Student: The target is archaeal DNA-directed RNA polymerase subunit H: MADYNVLEHDHVPEHHLVEKKDEGRILKQYSVGKDQLPKIRKSDPCIKILEEILGADIEEGRLVRIVRTHSVSGVSVAYRVIVRG

The starting design is a 93-residue minibinder: SNIIKPLIEEALLEFYEWRQLKEKAEQLPENSKEYKELKELAEGQFERFVDSIQSVLDLMNVSPATRRRFRILLSGGEEYLEEFVRELLRRAQ

A model of the two together, with the target as the first chain:
Amino acid sequence: MADYNVLEHDHVPEHHLVEKKDEGRILKQYSVGKDQLPKIRKSDPCIKILEEILGADIEEGRLVRIVRTHSVSGVSVAYRVIVRG
Amino acid sequence: SNIIKPLIEEALLEFYEWRQLKEKAEQLPENSKEYKELKELAEGQFERFVDSIQSVLDLMNVSPATRRRFRILLSGGEEYLEEFVRELLRRAQ
Repeated sequence: MADYNVLEHDHVPEHHLVEKKDEGRILKQYSVGKDQLPKIRKSDPCIKILEEILGADIEEGRLVRIVRTHSVSGVSVAYRVIVRG
Repeated sequence: SNIIKPLIEEALLEFYEWRQLKEKAEQLPENSKEYKELKELAEGQFERFVDSIQSVLDLMNVSPATRRRFRILLSGGEEYLEEFVRELLRRAQ
């Protein structure tokens, strides 16, 4: 069950840390380097929550997978690179 | 590039999420903890939206006029941001 925080679930997409071993495959899938992906700051509240859940600081440069489930469009997946700030 | 259309689509979703979070926050007492949490989440979604659009504008190498229009909409024309993004999506076909 994914629904344990009503505020996060309704209007905030799921955030998952991409394992280091999977990052290369994702970048190749889109034919991009990390510098071409959109960014997300470590200070973003969703990243702070993710760090709390993991019990660990997430190093800059890691990928985050953002997952949305929509009644019309189904499931969408996006990626952002965690940056300083 | 195969990333431009997905980036525009992501930005549109972030825009809608921002509006929903803002609207929900406005239904709460302004000094509540929940209000403050929703405001912070909304600001994060809007920041991501702006970052996504800026990446798109760079990748599409848009005109200075298009960049100026985006800045103007951010400063006071927020009701027109959705159509601006949809126009970018049409250009990226």

Where do they meet?

Tutor: The binder lays two helices across the target's strand residues Arg41, Arg68 and Arg80, a positively charged stretch bordered by Tyr30, Pro38, Pro45 and the loop around His11. All structures and outcomes here are predictions, with no binding measurements behind them. Each variant is compared with the baseline, the best design so far.

Student: What does changing glutamate 10 to leucine, in the first helix, do?

Tutor: It ranks far lower. Glu10 forms salt bridges with the target's Arg68 and Arg80 and rests against its Ala78. With leucine, no reliable binding arrangement emerges, plausibly because a hydrocarbon side chain cannot pair with those arginines.

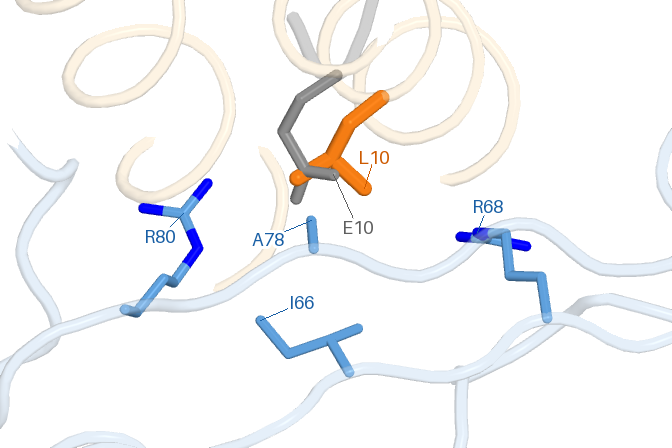
Glutamate 10 to leucine, with the old side chain gray, the new one orange, and target residues Ile66, Arg68, Ala78 and Arg80 blue. Each close-up shows one of several predicted models, with close polar atoms joined by dashes; the text goes by what most predictions agree on, which may be fewer bonds.

Student: And glutamate 10 to proline, with glutamate 34 to aspartate?

Tutor: Again far lower, and the binder's placement is uncertain. Its Glu34, in the second helix, has no stable target contact, so suspicion falls on Pro10, which removes the charge and may distort the first helix.

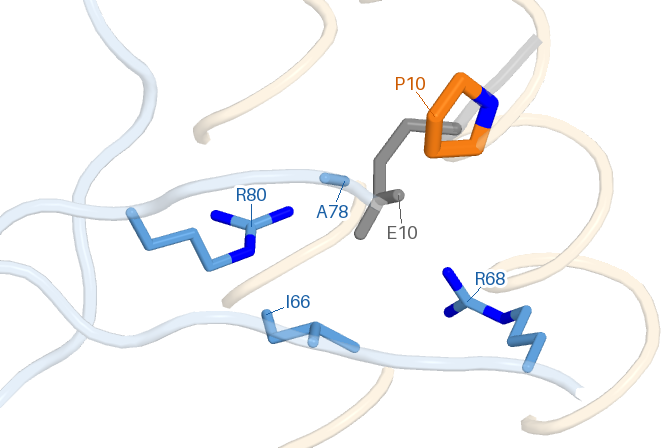
Glutamate 10 to proline, beside target Arg68, Ala78 and Arg80.

Student: What about glutamate 10 to glutamine, with leucine 41 to lysine?

Tutor: This pair also ranks far lower, with no dependable pose to inspect. Glutamine keeps glutamate's shape without its charge, while lysine puts a charge where the second helix's Leu41 meets the target's nonpolar Val12 and Pro45. Either could be responsible.

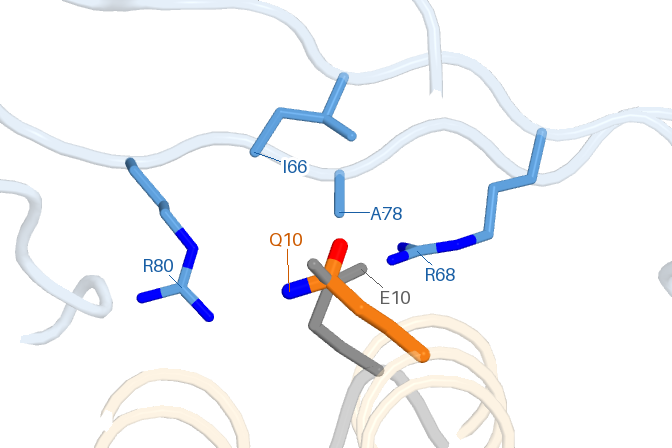
Glutamate 10 to glutamine, near target Arg68, Ala78 and Arg80.

Student: In the second helix, how do glycine 44 to proline and glutamate 47 to arginine fare?

Tutor: Together they rank much lower. Glu47's salt bridge to target Arg41 gives way to two positive charges close together. Gly44 only grazes target Asp44, whereas Pro44 presses on target Pro45, which loses the binder's Glu40 and Leu41. Repulsion and a disturbed helix are both plausible causes.

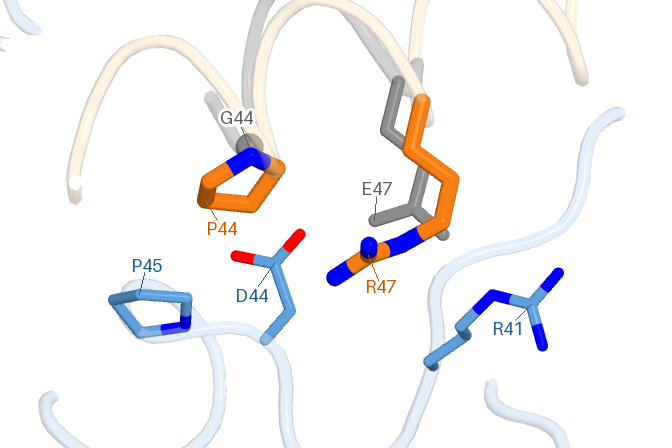
Glycine 44 to proline and glutamate 47 to arginine, with target Arg41, Asp44 and Pro45.

Student: Glutamate 17 to aspartate, with glutamate 34 to proline?

Tutor: The ranking is about the same. In the first helix, the shorter Asp17 keeps the salt bridge to target Arg68 and leans on target His11 instead of Pro13. Binder position 34 still makes no lasting contact. Neither change is kept.

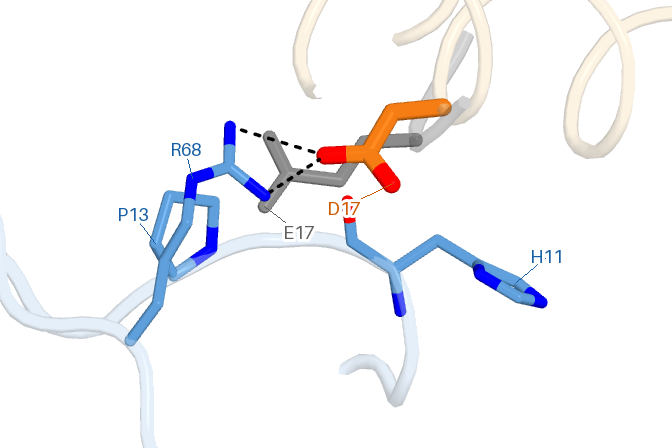
Glutamate 17 to aspartate, among target His11, Pro13 and Arg68.

Student: What happens with aspartate 51 to glutamine, in the second helix?

Tutor: That ranks far lower. Asp51 hydrogen-bonds to the backbone of target Lys39 and forms a salt bridge with target Arg80. Gln51 loses both and simply lies against Lys39, perhaps because it is too long to make that backbone bond.

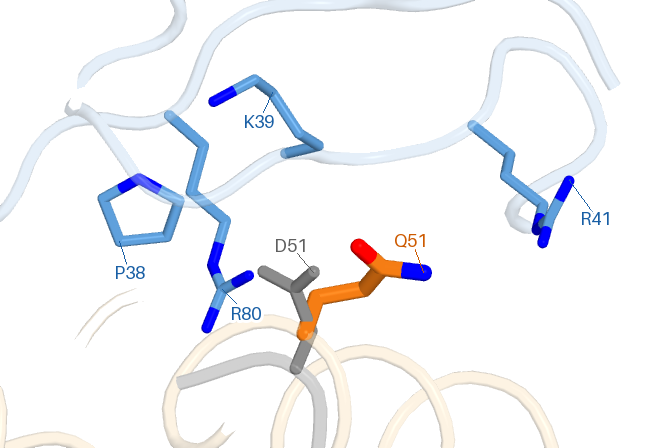
Aspartate 51 to glutamine, beside target Pro38, Lys39, Arg41 and Arg80.

Student: And glutamate 10 to aspartate?

Tutor: Much lower, although Asp10 keeps both salt bridges and the contact with target Ala78. Nearby, the binder's Asp51 loses its bridge to target Arg80, and its Arg48 sits close to that same positive residue. The shorter acid may unsettle this charge network, but its own contacts don't explain the drop.

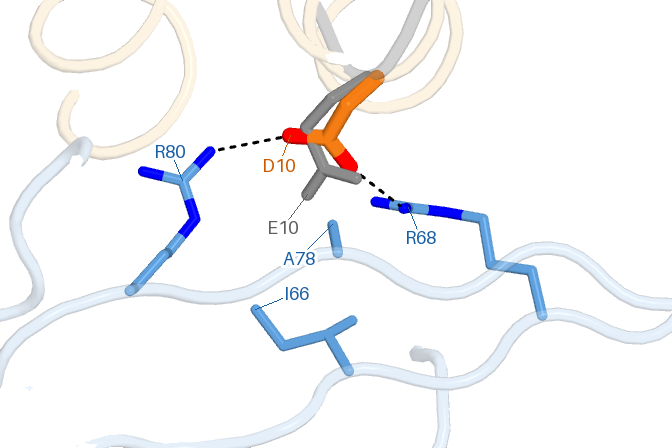
Glutamate 10 to aspartate, with target Arg68, Ala78 and Arg80.

Student: How about leucine 7 to methionine, in the first helix?

Tutor: Methionine ranks lower. Both side chains rest on target Pro38, so the cause is unclear. Branched leucine may fit the ring better, and binder Arg48 again ends up near the like charge of target Arg80.

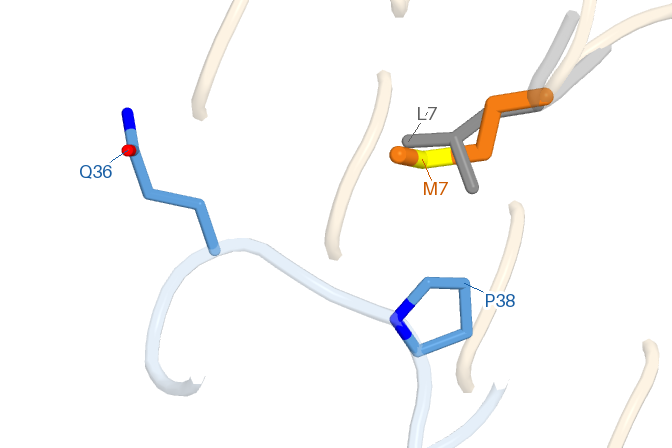
Leucine 7 to methionine, next to target Gln36 and Pro38.

Student: Leucine 21 to isoleucine, together with leucine 38 to histidine?

Tutor: The variant ranks lower. In the first helix, Ile21 touches target His11 as leucine does. In the second, His38 gains packing and a hydrogen bond with target His9, where leucine has no steady partner. Added contacts evidently guarantee nothing, and neither change can be singled out.

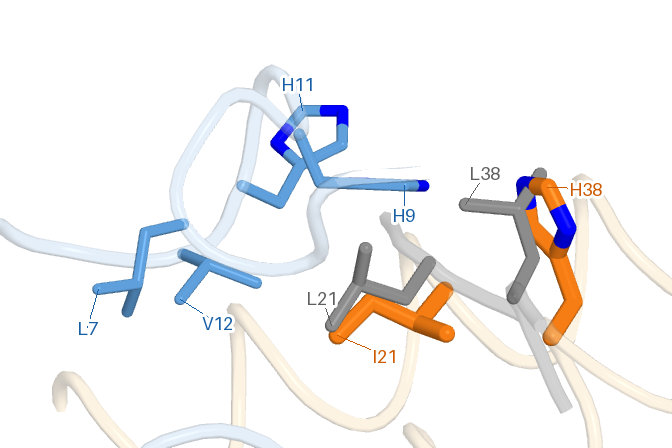
Leucine 21 to isoleucine and leucine 38 to histidine, near target His9, His11 and Val12.

Student: What of isoleucine 3 to glutamate, with aspartate 51 to tyrosine?

Tutor: It ranks lower than the baseline, which is still the starting design. Early in the first helix, Ile3's nonpolar contact with target Val32 is replaced by Glu3 against target Tyr30. Tyr51 lies along the target's Lys39 and Arg41 and hydrogen-bonds to the latter, but gives up the Lys39 backbone bond and the Arg80 bridge. Losses at either position could matter.

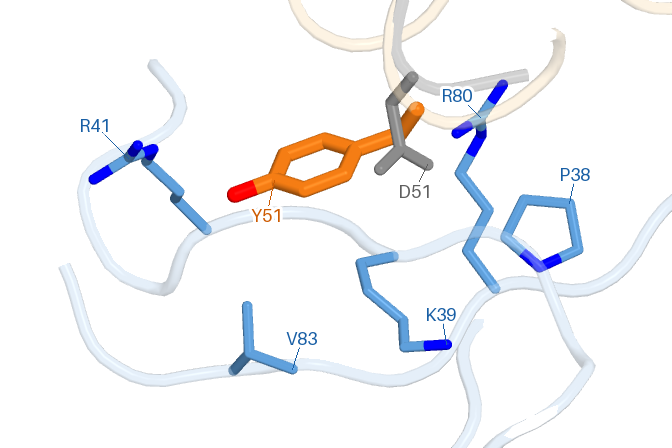
Aspartate 51 to tyrosine, among target Lys39, Arg41 and Arg80.

Student: And aspartate 51 to serine?

Tutor: Serine ranks higher and becomes the baseline. It gives up the bridge to target Arg80 but keeps the bond to the Lys39 backbone and nestles against target Pro38. The binder's Ser1 and Ser55 also gain hydrogen bonds to the target's backbone. A small polar side chain may let the helix settle in a way glutamine and tyrosine do not. Binder Arg48 loses its bond to target His15, as in several lower-ranking variants, so that loss alone is a poor explanation for them.

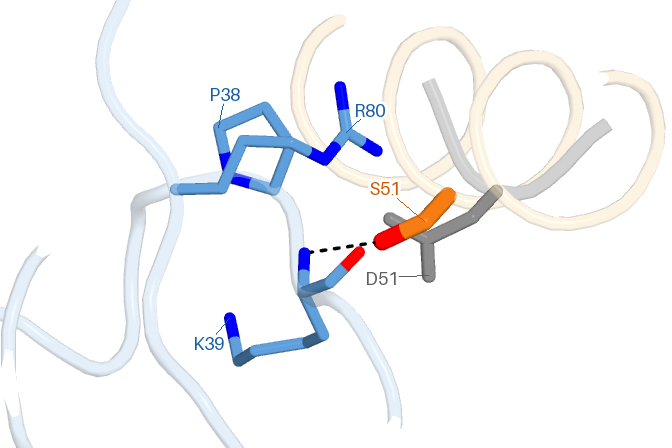
Aspartate 51 to serine, beside target Pro38, Lys39 and Arg80.

Student: From there, what does glutamine 20 to serine do?

Tutor: It leaves the ranking essentially level. This first-helix position still touches target His11 but no longer hydrogen-bonds to it, suggesting that the bond adds little. Gln20 stays.

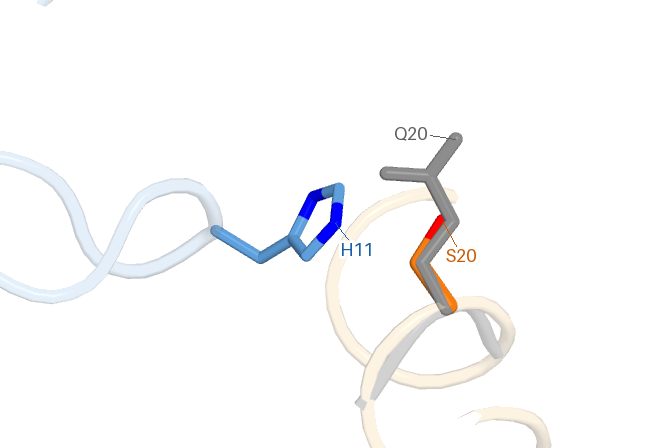
Glutamine 20 to serine, next to target His11.

Student: How do arginine 48 to asparagine and serine 52 to alanine, both in the second helix, fare?

Tutor: They rank far higher, and both join the baseline. Asn48 keeps arginine's packing against target Ile40 and Arg80, and its backbone still hydrogen-bonds to Arg80. The salt bridge to target Asp44 becomes a hydrogen bond. Ala52 gives up serine's bond to Arg80 but stays against target Pro38. Removing a positive charge near Arg80 may relieve repulsion, while alanine suits both a helix and a nonpolar neighbor. Their contributions can't be separated.

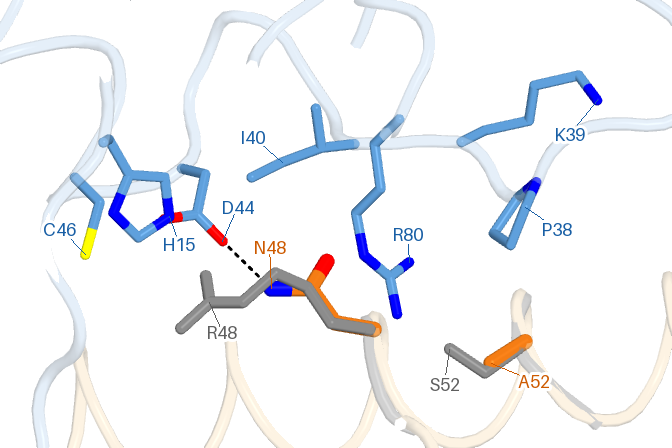
Arginine 48 to asparagine and serine 52 to alanine, with target Pro38, Ile40, Asp44 and Arg80.

Student: On this baseline, what about glutamate 10 to aspartate, with glycine 44 to alanine?

Tutor: The rank barely moves, so neither is carried forward. Asp10 again bridges target Arg68 and Arg80, and Ala44 only brushes target Asp44 and Pro45. Aspartate's earlier penalty therefore seems to depend on its surroundings, perhaps on binder Arg48, though Ala44 or the other accumulated changes could be compensating.

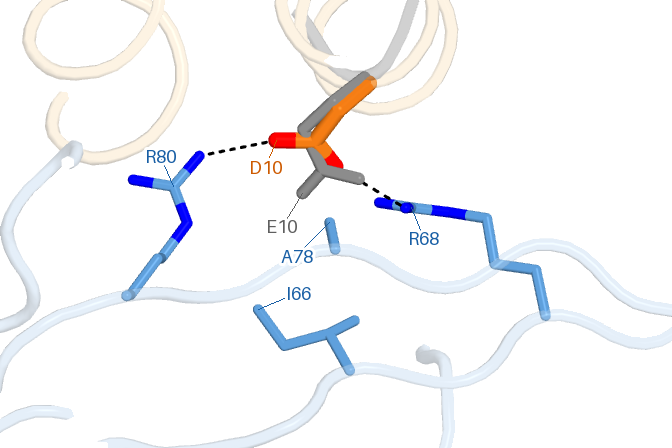
Glutamate 10 to aspartate, near target Ile66, Arg68, Ala78 and Arg80.

Student: Leucine 59 to arginine, late in the second helix?

Tutor: That one ranks much lower. Either residue contacts target Gln36, but with arginine the binder's Ile3 loses target Tyr30, and its Glu40 loses target Pro45 and the salt bridge to Lys48. These distant losses suggest that the long, charged side chain shifts how the binder sits.

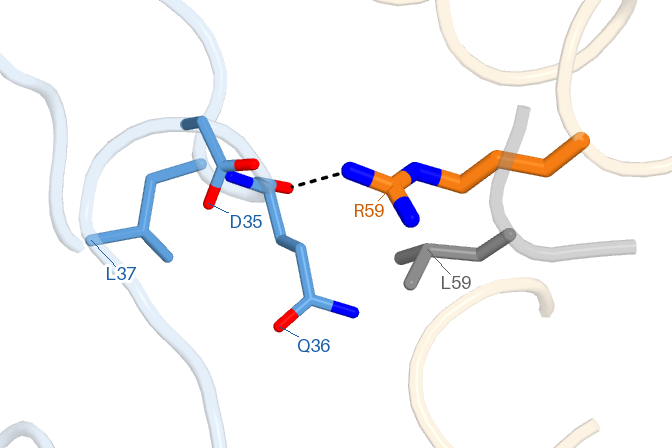
Leucine 59 to arginine, beside target Asp35, Gln36 and Leu37.

Student: And asparagine 2 to isoleucine, with serine 55 to alanine?

Tutor: They rank about even with the baseline and are not kept. In the opening loop, Ile2 settles against target Tyr30, which asparagine only skims. In the second helix, Ala55 meets target Pro38 just as serine does.

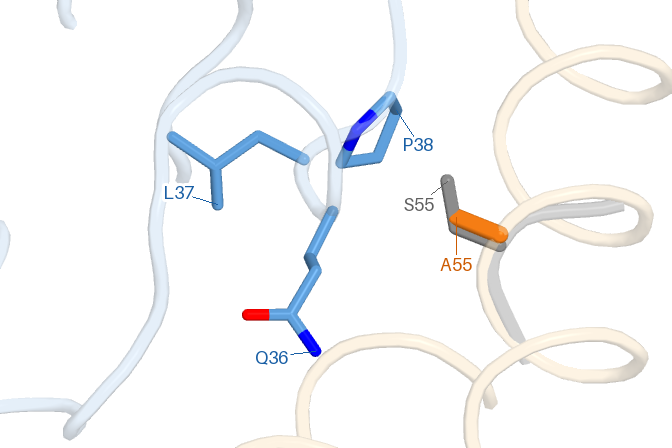
Serine 55 to alanine, with target Gln36, Leu37 and Pro38.

Student: Which design is best overall?

Tutor: The one combining aspartate 51 to serine, arginine 48 to asparagine and serine 52 to alanine. It ranks far higher than the start, with a confidently predicted interface. Its sequence is: SNIIKPLIEEALLEFYEWRQLKEKAEQLPENSKEYKELKELAEGQFENFVSAIQSVLDLMNVSPATRRRFRILLSGGEEYLEEFVRELLRRAQ

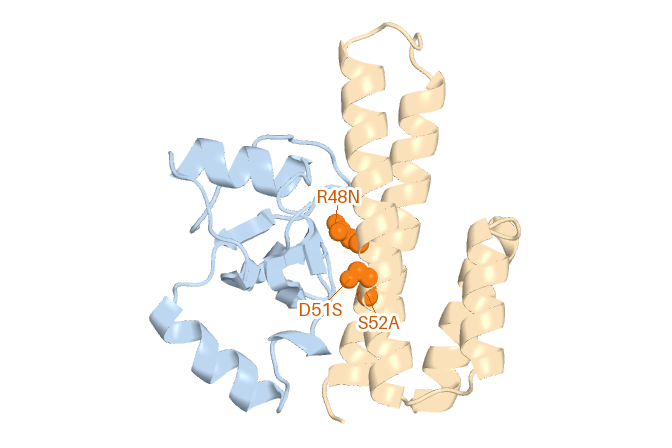
The final complex, with the target pale blue, the binder pale orange, and side chains that differ from the start as orange spheres.

Student: So what does this target want from a binder?

Tutor: The predictions favor acids facing its positive residues: binder Glu10, Glu14 and Glu17 around target Arg68 and Arg80, Glu47 at target Arg41, and Glu40 at target Lys48. Glutamate is the safest choice at position 10. They also favor keeping the binder's nonpolar Ile3, Leu7, Leu41 and Leu59, although only Leu7 and Leu59 are changed alone.

In the middle of the second helix, they favor compact, neutral side chains: Ser51 bonding to the target's backbone, and Asn48 paired with Ala52. They disfavor losing the charge at binder position 10, long side chains at 51, methionine at 7 and arginine at 59. Judging from paired changes, positive charges beside the target's arginines are also best avoided.